The target is an Rhs family protein from Gammaproteobacteria, or possibly a single domain of one. Its binding site spans helices, short strands and the loops beside them, and the binder is a nanobody of 116 residues.

Target sequence: MVSGANGGSRALQVLPEFTNGRKAFEHYAKHSKGVVLGKKGNVKAKPGGADVPEFASYDAYVGAASSFWSPSARKGILEGTRADGSILRFEPSTGYFGVMRNGKISTFFRPDGDGLKYFKDQL

Starting nanobody: QLQLVESGGGLVQAGGSLRLSCTASGSTEFMGWFRQGPGKEREFVAVIFVADGKAYYVDSVKGRFTISRDNAKNTLYLQMNSLKSEDTAVYYCAAQALDSPSGLYWGKGTRVTVSS

Co-folded model of the target and the binder:
């Protein structure tokens, strides 16, 4: 179980969530399954395929995306803030990259190629 | 908490059809079907978004499976046609409650066995 939905008894340590379920599912499909959901109900292959296929289930993906923002951040995680207030994190050991804005997860994935360069380019 | 109750599983010959149902006790942003085959992880099959009715399918079931929802009854359906042995799995209804975007609520599952 990788869900954070356990009710109010967890008020002391609340990890961020995606803005809504649709965005969470869209990002899961894209990054875990390599599928981009089209506006007309069509699906398209993501160029290059899934980038975090190791999170094979929806709950695994969403849980990983949330855990990436744990207050006890792991050693080596880099963080930066854009002018618009978005907070970016990059973990060199895994290549994981995430963005949070207004307390909500915008995305979580492994960028192609040089992940550190990608992280710096997104600031 | 959101309750999900599935039905409709069973034993069917390859090429046959089954219809699964799932009733939700409350409002959802999306509902979907996932399945877990023997020795495999639970995988996405189909999803429908409540607000616009748009449905999406994993490639392996496109053209064979149809997801639909009766909004008045809060009931999700999966019509499975042209079933194959590889469709054998426990099928789980899943939904995301409007008030809890961080994870899915799951039914207990209904078994589908497709024999040759």
């Amino acid at each position: 179980m990788v869900s954070g939905a356990n009710g109010g008894s967890r008020a002391l340590q609340v990890l961020p969530e995606f803005t809504n379920g649709r965005k969470a599912f869209e990002h899961y499909a894209k990054h875990s399954k390599g599928v981009v959901l089209g506006k007309k109900g069509n699906v398209k292959a993501k160029p290059g395929g899934a980038d975090v296929p190791e999170f094979a289930s929806y709950d695994a993906y969403v849980g990983a995306a949330s855990s990436f923002w744990s207050p006890s951040a792991r050693k080596g995680i880099l963080e930066g803030t854009r002018a618009d207030g978005s907070i970016l994190r990059f973990e060199p050991s895994t290549g994981y990259f995430g963005v949070m804005r207004n307390g909500k997860i915008s995305t979580f994935f492994r960028p192609d190629g040089d992940g550190l360069k990608y992280f710096k380019d997104q600031l | 908490q959101l309750q999900l109750v599935e039905s409709g599983g069973g034993l069917v010959q390859a090429g046959g059809s089954l219809r699964l149902s799932c009733t939700a006790s409350g409002s959802t942003e999306f509902m979907g079907w996932f399945r877990q085959g023997p020795g495999k992880e639970r995988e996405f099959v189909a999803v429908i978004f409540v607000a616009d009715g748009k449905a999406y399918y994993v490639d392996s079931v496109k053209g064979r499976f149809t997801i639909s929802r009766d909004n008045a009854k809060n009931t999700l359906y999966l019509q499975m046609n042209s079933l194959k042995s590889e469709d054998t799995a426990v099928y789980y209804c899943a939904a995301q409650a409007l008030d809890s975007p961080s994870g899915l609520y799951w039914g207990k599952g209904t078994r589908v066995t497709v024999s040759s």

Residues are numbered sequentially along each chain, without an antibody numbering scheme. All structures and binding effects here are computed, not measured.

At the start, the binder's Phe30, Phe44, Val47 and Phe49 gather around Phe25 on a target helix. Nearby, target Arg22 pairs with binder Asp52. Binder Tyr56 lies against the target's Leu37 and Gly41, while the binder's long third loop and the residues just after it reach target Glu17, Asn20, Tyr58 and Asp59. Each round alters the best design so far and is judged against it.

Q: Is complex formation with the target favoured or disfavoured by F49T/S100T?

A: Disfavoured, in the prediction. Binder Phe49 rests against target Arg22 and Phe25, whereas binder Ser100 has no steady partner. Threonine may be too small to replace the ring, but the changes come together, and the variant has no reliable pose from which to read new contacts.

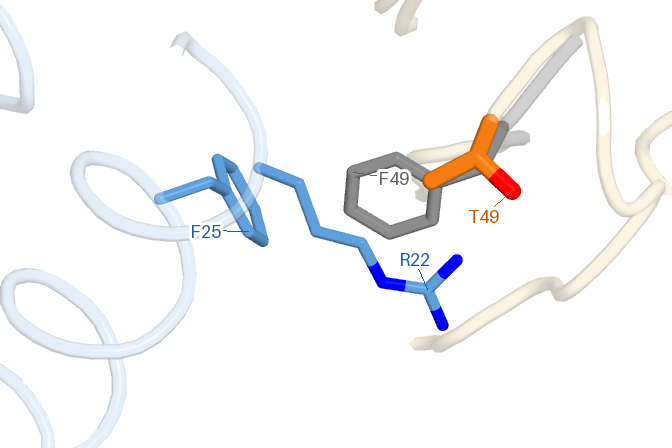
F49T overlaid on the earlier pose, with the old side chain gray, the new one orange, and target Arg22 and Phe25 blue. Dashes in these pictures mark polar contacts in a single prediction; the text goes by what most predictions agree on, which may be fewer bonds.

Q: If we swap in D52H, does the binder hold onto the target any differently?

A: Yes, its predicted hold loosens. Binder Asp52 forms a salt bridge with target Arg22. Where the histidine would sit is uncertain, but it is mostly uncharged at neutral pH, so losing that attraction is the likely cost.

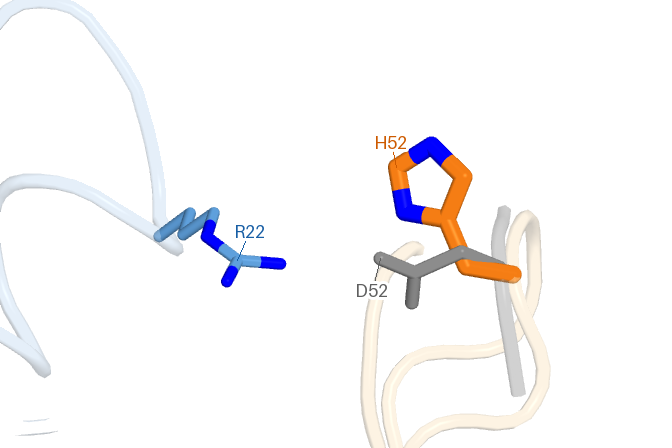
D52H beside target Arg22.

Q: Is Y56W an improvement over the best design so far?

A: No, it is a predicted step backward. Binder Tyr56 touches target Leu37 and Gly41 and hydrogen-bonds to Arg22 and the backbone of Gly38. Tryptophan is bulkier and lacks the hydroxyl, so it may not reproduce that fit. No dependable pose emerges.

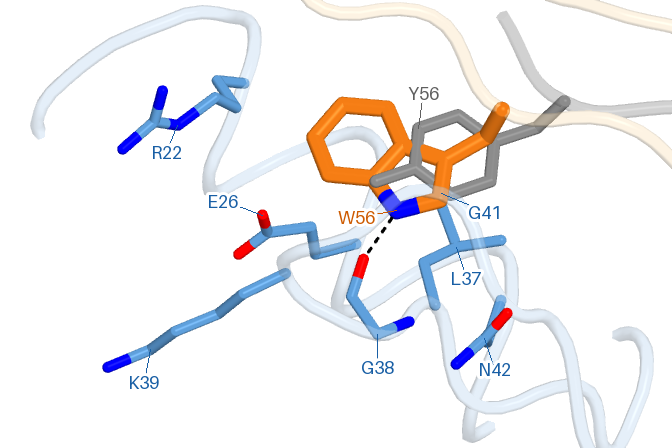
Y56W among target Arg22, Leu37, Gly38 and Gly41.

Q: How does binding shift, if at all, with E29Y/Q96L?

A: Predicted binding shifts downward. Binder Glu29 and Gln96 both touch target Gly21, and Glu29 also meets Asn20 and hydrogen-bonds to the Gly21 backbone. Greasier side chains may suit this polar spot poorly, though the variant's placement is unclear and neither change can be blamed alone.

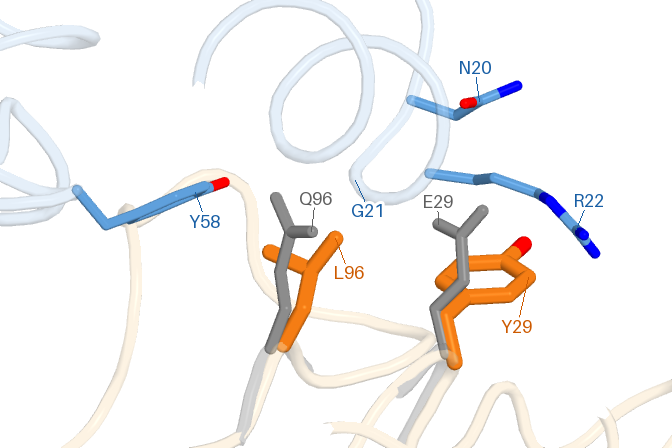
E29Y/Q96L overlaid on the earlier pose, near target Asn20, Gly21, Arg22 and Tyr58.

Q: Does F49M/Y56R favour or disfavour forming the complex?

A: It is computed to disfavour it. The binder gives up the ring against target Arg22 and Phe25 and the ring against Leu37 and Gly41. Flexible methionine and arginine probably make poor substitutes for those flat surfaces, but their own contacts cannot be assigned.

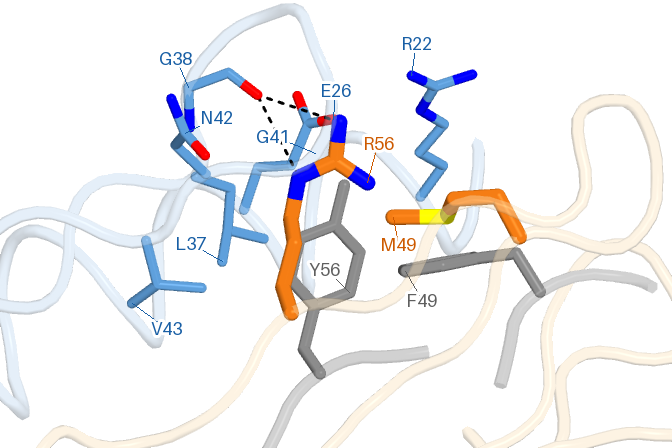
F49M/Y56R with target Arg22, Glu26, Leu37 and Val43.

Q: With V47M/Y56W swapped in, does the binder's hold change?

A: Yes, it is expected to weaken. Binder Val47 sits against target Phe25, where a longer methionine might crowd the fit, although there is no trustworthy pose to check. Y56W already fares worse alone, so this round says little about Met47 itself.

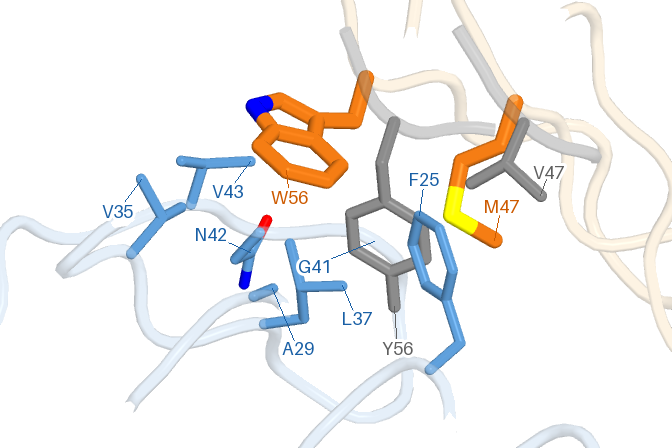
V47M/Y56W with target Phe25, Leu37, Gly41 and Val43.

Q: Does Y56V improve on the best design so far?

A: No, modelled binding is worse, and the pose is uncertain. Valine is probably too short to span target Leu37 and Gly41, and its side chain cannot hydrogen-bond. With both larger and smaller replacements falling behind, this position seems to prefer tyrosine's particular shape and hydroxyl.

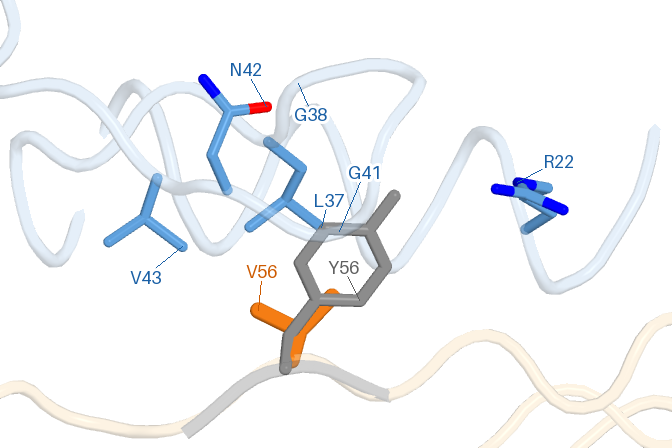
Y56V overlaid on the earlier pose, near target Arg22, Leu37, Gly38 and Gly41.

Q: Which way, if any, does F49E move binding?

A: Downward, by prediction. A glutamate might look like a partner for target Arg22, but no convincing pose supports that pairing. The likelier effect is that target Phe25 and the hydrocarbon stem of Arg22 lose the ring that covers them.

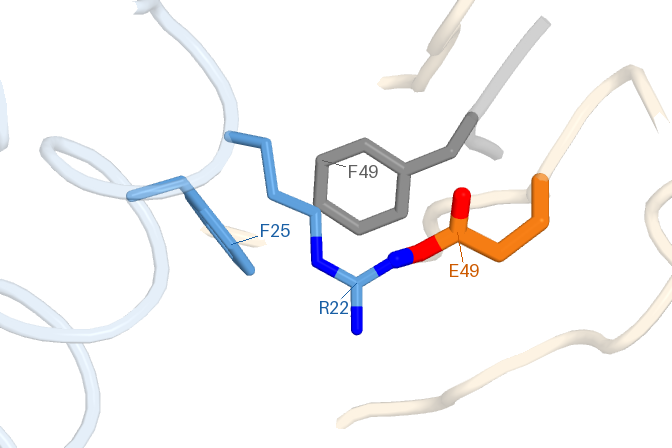
F49E beside target Arg22 and Phe25.

Q: Is the complex favoured or disfavoured by E29L/K54Q?

A: Disfavoured, as computed, so the starting design stays in place. Binder Glu29 and Lys54 hydrogen-bond to the target backbone at Gly21 and Lys39, respectively. Leucine has no polar group, and glutamine is shorter than lysine and neutral. Either could matter, and the variant's contacts are unresolved.

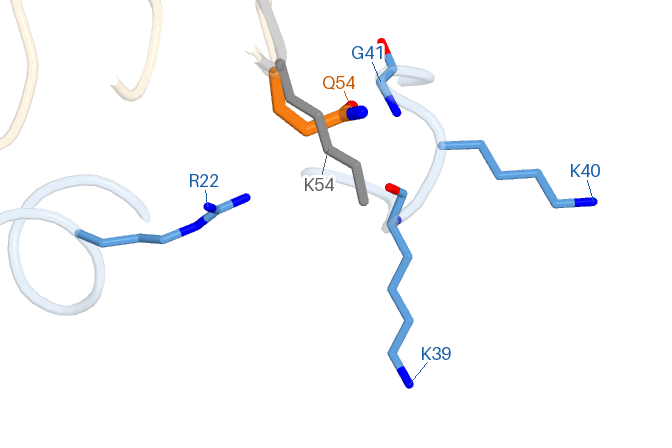
K54Q overlaid on the earlier pose, near target Arg22, Lys39, Lys40 and Gly41.

Q: If we swap in G103K, does the binder hold on any differently?

A: Yes, it is predicted to hold on better, and G103K is carried forward. Like the glycine before it, binder Lys103 only grazes target Tyr58 and Asp59. Elsewhere, binder Phe49 trades target Phe25 for Leu37, and binder Trp106 loses its hydrogen bond to Asp59. These contacts do not explain the gain; replacing a flexible glycine may steady the loop.

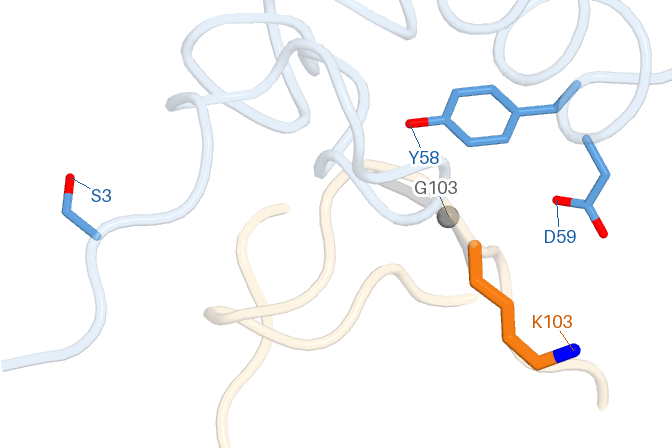
G103K with target Ser3, Tyr58 and Asp59.

Q: Is Q96K an improvement over the best design so far?

A: Yes, a predicted improvement, and it is kept. Binder Lys96 touches target Gly21 just as glutamine does. Around it, binder Phe49 regains target Phe25, and binder Tyr56 reaches Asn42. Binder Pro101 leaves target Glu17 and Asn20, and its backbone hydrogen bond to Tyr58 passes to binder Ser102. The benefit may come from this wider resettling.

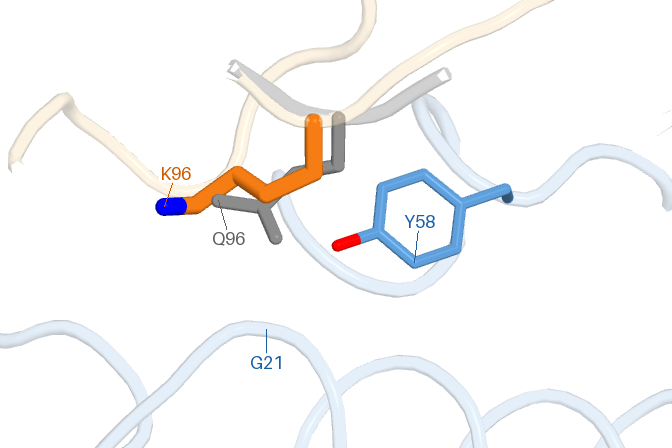
Q96K beside target Gly21 and Tyr58.

Q: How does binding shift, if at all, with V47F?

A: It shifts sharply downward in the prediction. Binder Val47 shares target Phe25 with several of the binder's aromatic rings. Another ring probably overfills that cluster, and the variant finds no credible placement.

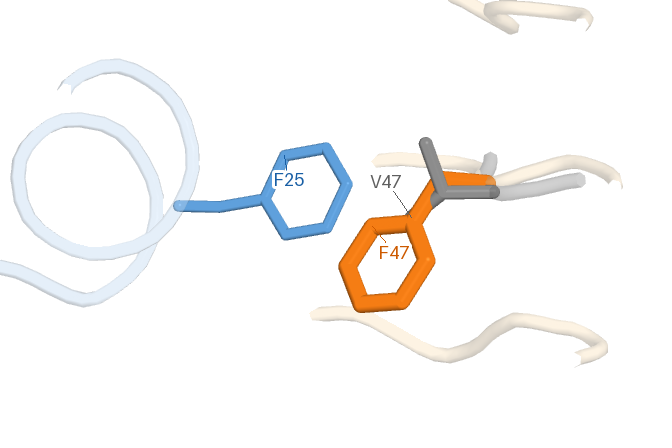
V47F beside target Phe25.

Q: Is complex formation favoured or disfavoured by F49E/L104E?

A: Strongly disfavoured, as modelled, with no settled pose. Binder Phe49 covers target Arg22, Phe25 and Leu37, while binder Leu104 leans on Tyr58 and makes a backbone hydrogen bond to Asp59. Both changes put charge into hydrophobic packing, and Glu104 might also repel target Asp59. F49E alone was already a setback, so the share owed to L104E is unknown.

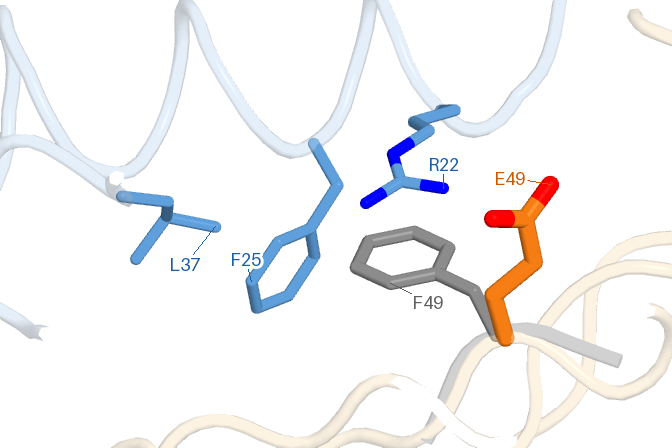
F49E overlaid on the earlier pose, near target Arg22, Phe25 and Leu37.

Q: Does swapping in S100G/S102Q alter the binder's hold?

A: Yes, the computed hold tightens, and both changes stay. Binder Ser102 offers a backbone hydrogen bond to target Tyr58; Gln102 instead lies against Glu17 and Phe18 and hydrogen-bonds to the Phe18 backbone. Binder position 100 goes from brushing Glu17 to having no steady contact. Glutamine's longer reach may outweigh the packing lost elsewhere at target Asn20, Phe25 and Gly38, though the glycine could also help the loop bend.

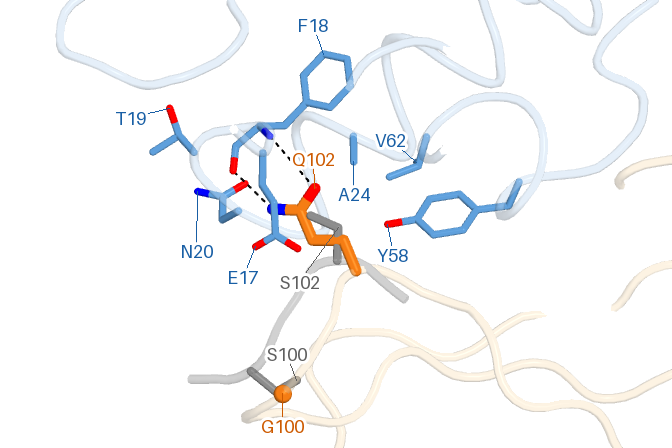
S100G/S102Q with target Glu17, Phe18, Asn20 and Tyr58.

Q: Does Q102M/K103T improve on the best design so far?

A: Yes, predicted binding improves, and the pair is carried forward. Binder Met102 gives up glutamine's contacts with target Phe18 but nestles among Glu17, Asn20, Ala24 and Val62, with a backbone hydrogen bond to Tyr58. Binder Thr103 sits against target Asp59, which lysine only skims. Earlier contacts also return: binder Glu29, Phe49 and Trp106 again meet target Asn20, Phe25 and Asp59, respectively. Methionine plausibly suits the nonpolar Ala24 and Val62, but neither change is tested alone.

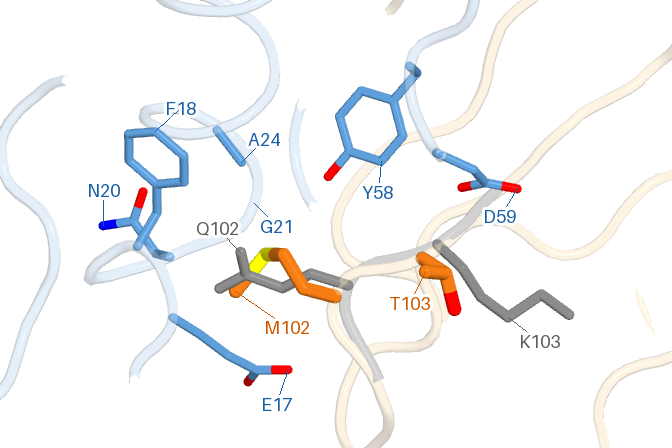
Q102M/K103T with target Glu17, Asn20, Ala24, Tyr58 and Asp59.

Q: Which way, if any, does binding move with F30E?

A: Downward, according to the prediction. Binder Phe30 touches target Gly21, Phe25 and Tyr58. Glu30 keeps Gly21 and adds a hydrogen bond to the Arg22 backbone, but loses both aromatic partners. Binder Glu29 and Thr103 also lose packing, while binder Met102 gains a backbone hydrogen bond to target Glu17. The new bonds apparently cannot repay the lost packing.

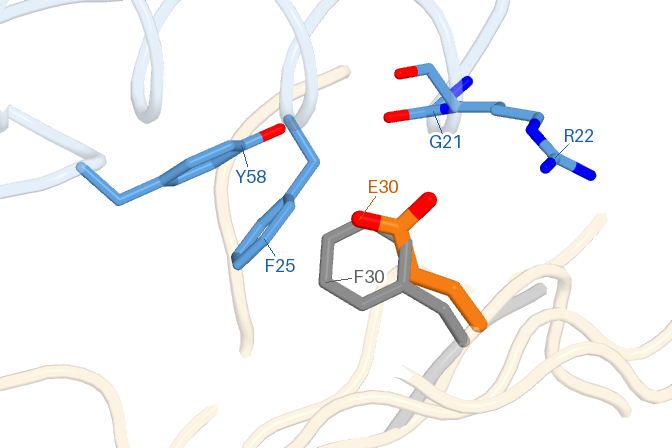
F30E among target Gly21, Arg22, Phe25 and Tyr58.

Q: Does F49R favour or disfavour the complex?

A: It is predicted to disfavour it heavily. Arginine would bring a positive charge next to target Arg22 while removing the ring against Phe25 and Leu37. Its actual position is uncertain, but since glutamate also does poorly here, lost hydrophobic packing is the simplest shared explanation.

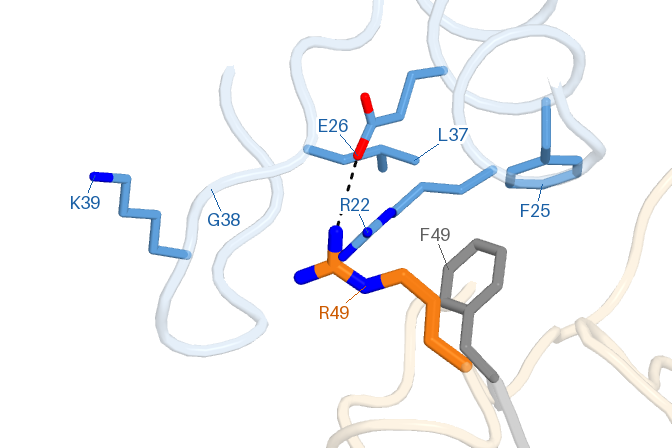
F49R with target Arg22, Phe25, Glu26 and Leu37.

Q: If we swap in F30M/F49D, does the binder hold on any differently?

A: Yes, its modelled hold is far weaker, and no reliable pose remains. The binder loses two rings that flank target Phe25. A short, charged aspartate fits the pattern of poor replacements for binder Phe49, while the effect of Met30 cannot be separated out.

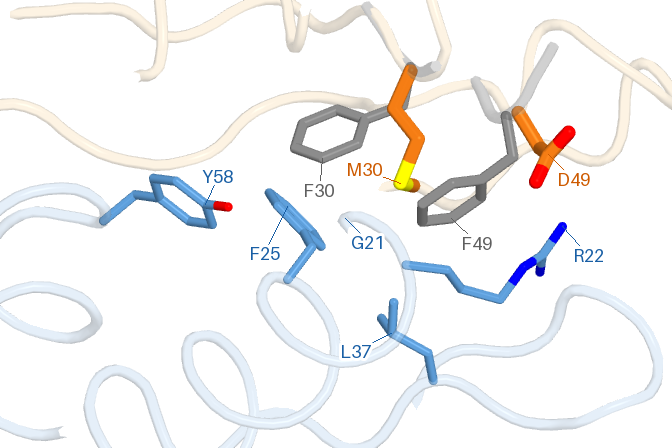
F30M/F49D overlaid on the earlier pose, near target Gly21, Arg22, Phe25, Leu37 and Tyr58.

The best design overall comes from the Q102M/K103T round. It differs from the start by Q96K/S100G/S102M/G103T, and it is predicted to bind far better, with a confidently modelled interface.

Final nanobody: QLQLVESGGGLVQAGGSLRLSCTASGSTEFMGWFRQGPGKEREFVAVIFVADGKAYYVDSVKGRFTISRDNAKNTLYLQMNSLKSEDTAVYYCAAKALDGPMTLYWGKGTRVTVSS

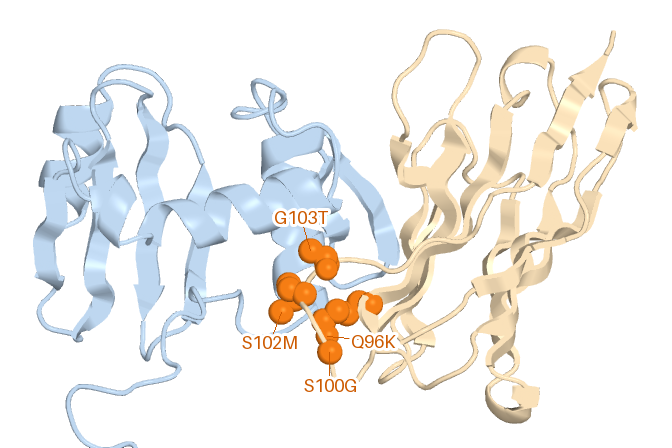
The final complex, with the target pale blue, the binder pale orange and the side chains that differ from the start as orange spheres.

So what does this target want from a binder? The predictions favour a close-fitting hydrophobic cluster around target Phe25, made of the binder's Phe30, Phe44 and Phe49 with a compact Val47. Around that cluster they favour specific polar partners: binder Asp52 for target Arg22, binder Glu29 and Lys54 for exposed target backbone, and binder Tyr56 to lie along target Leu37, Gly41 and Val43 while hydrogen-bonding to Gly38. The evidence for Glu29 and Lys54 comes only from paired changes, and Phe44 is never varied.

The predicted gains all lie in the binder's third loop. Lysine is preferred to glutamine at 96, and the best combination has Gly100, a long nonpolar Met102 reaching target Ala24 and Val62, and a small Thr103 against target Asp59. Binder Leu104 and Trp106 complete that side, meeting target Tyr58 and Asp59.

The predictions argue against charge at binder positions 30 and 49, extra bulk at 47, removing the acid at 52, and trading Tyr56 for either tryptophan or valine.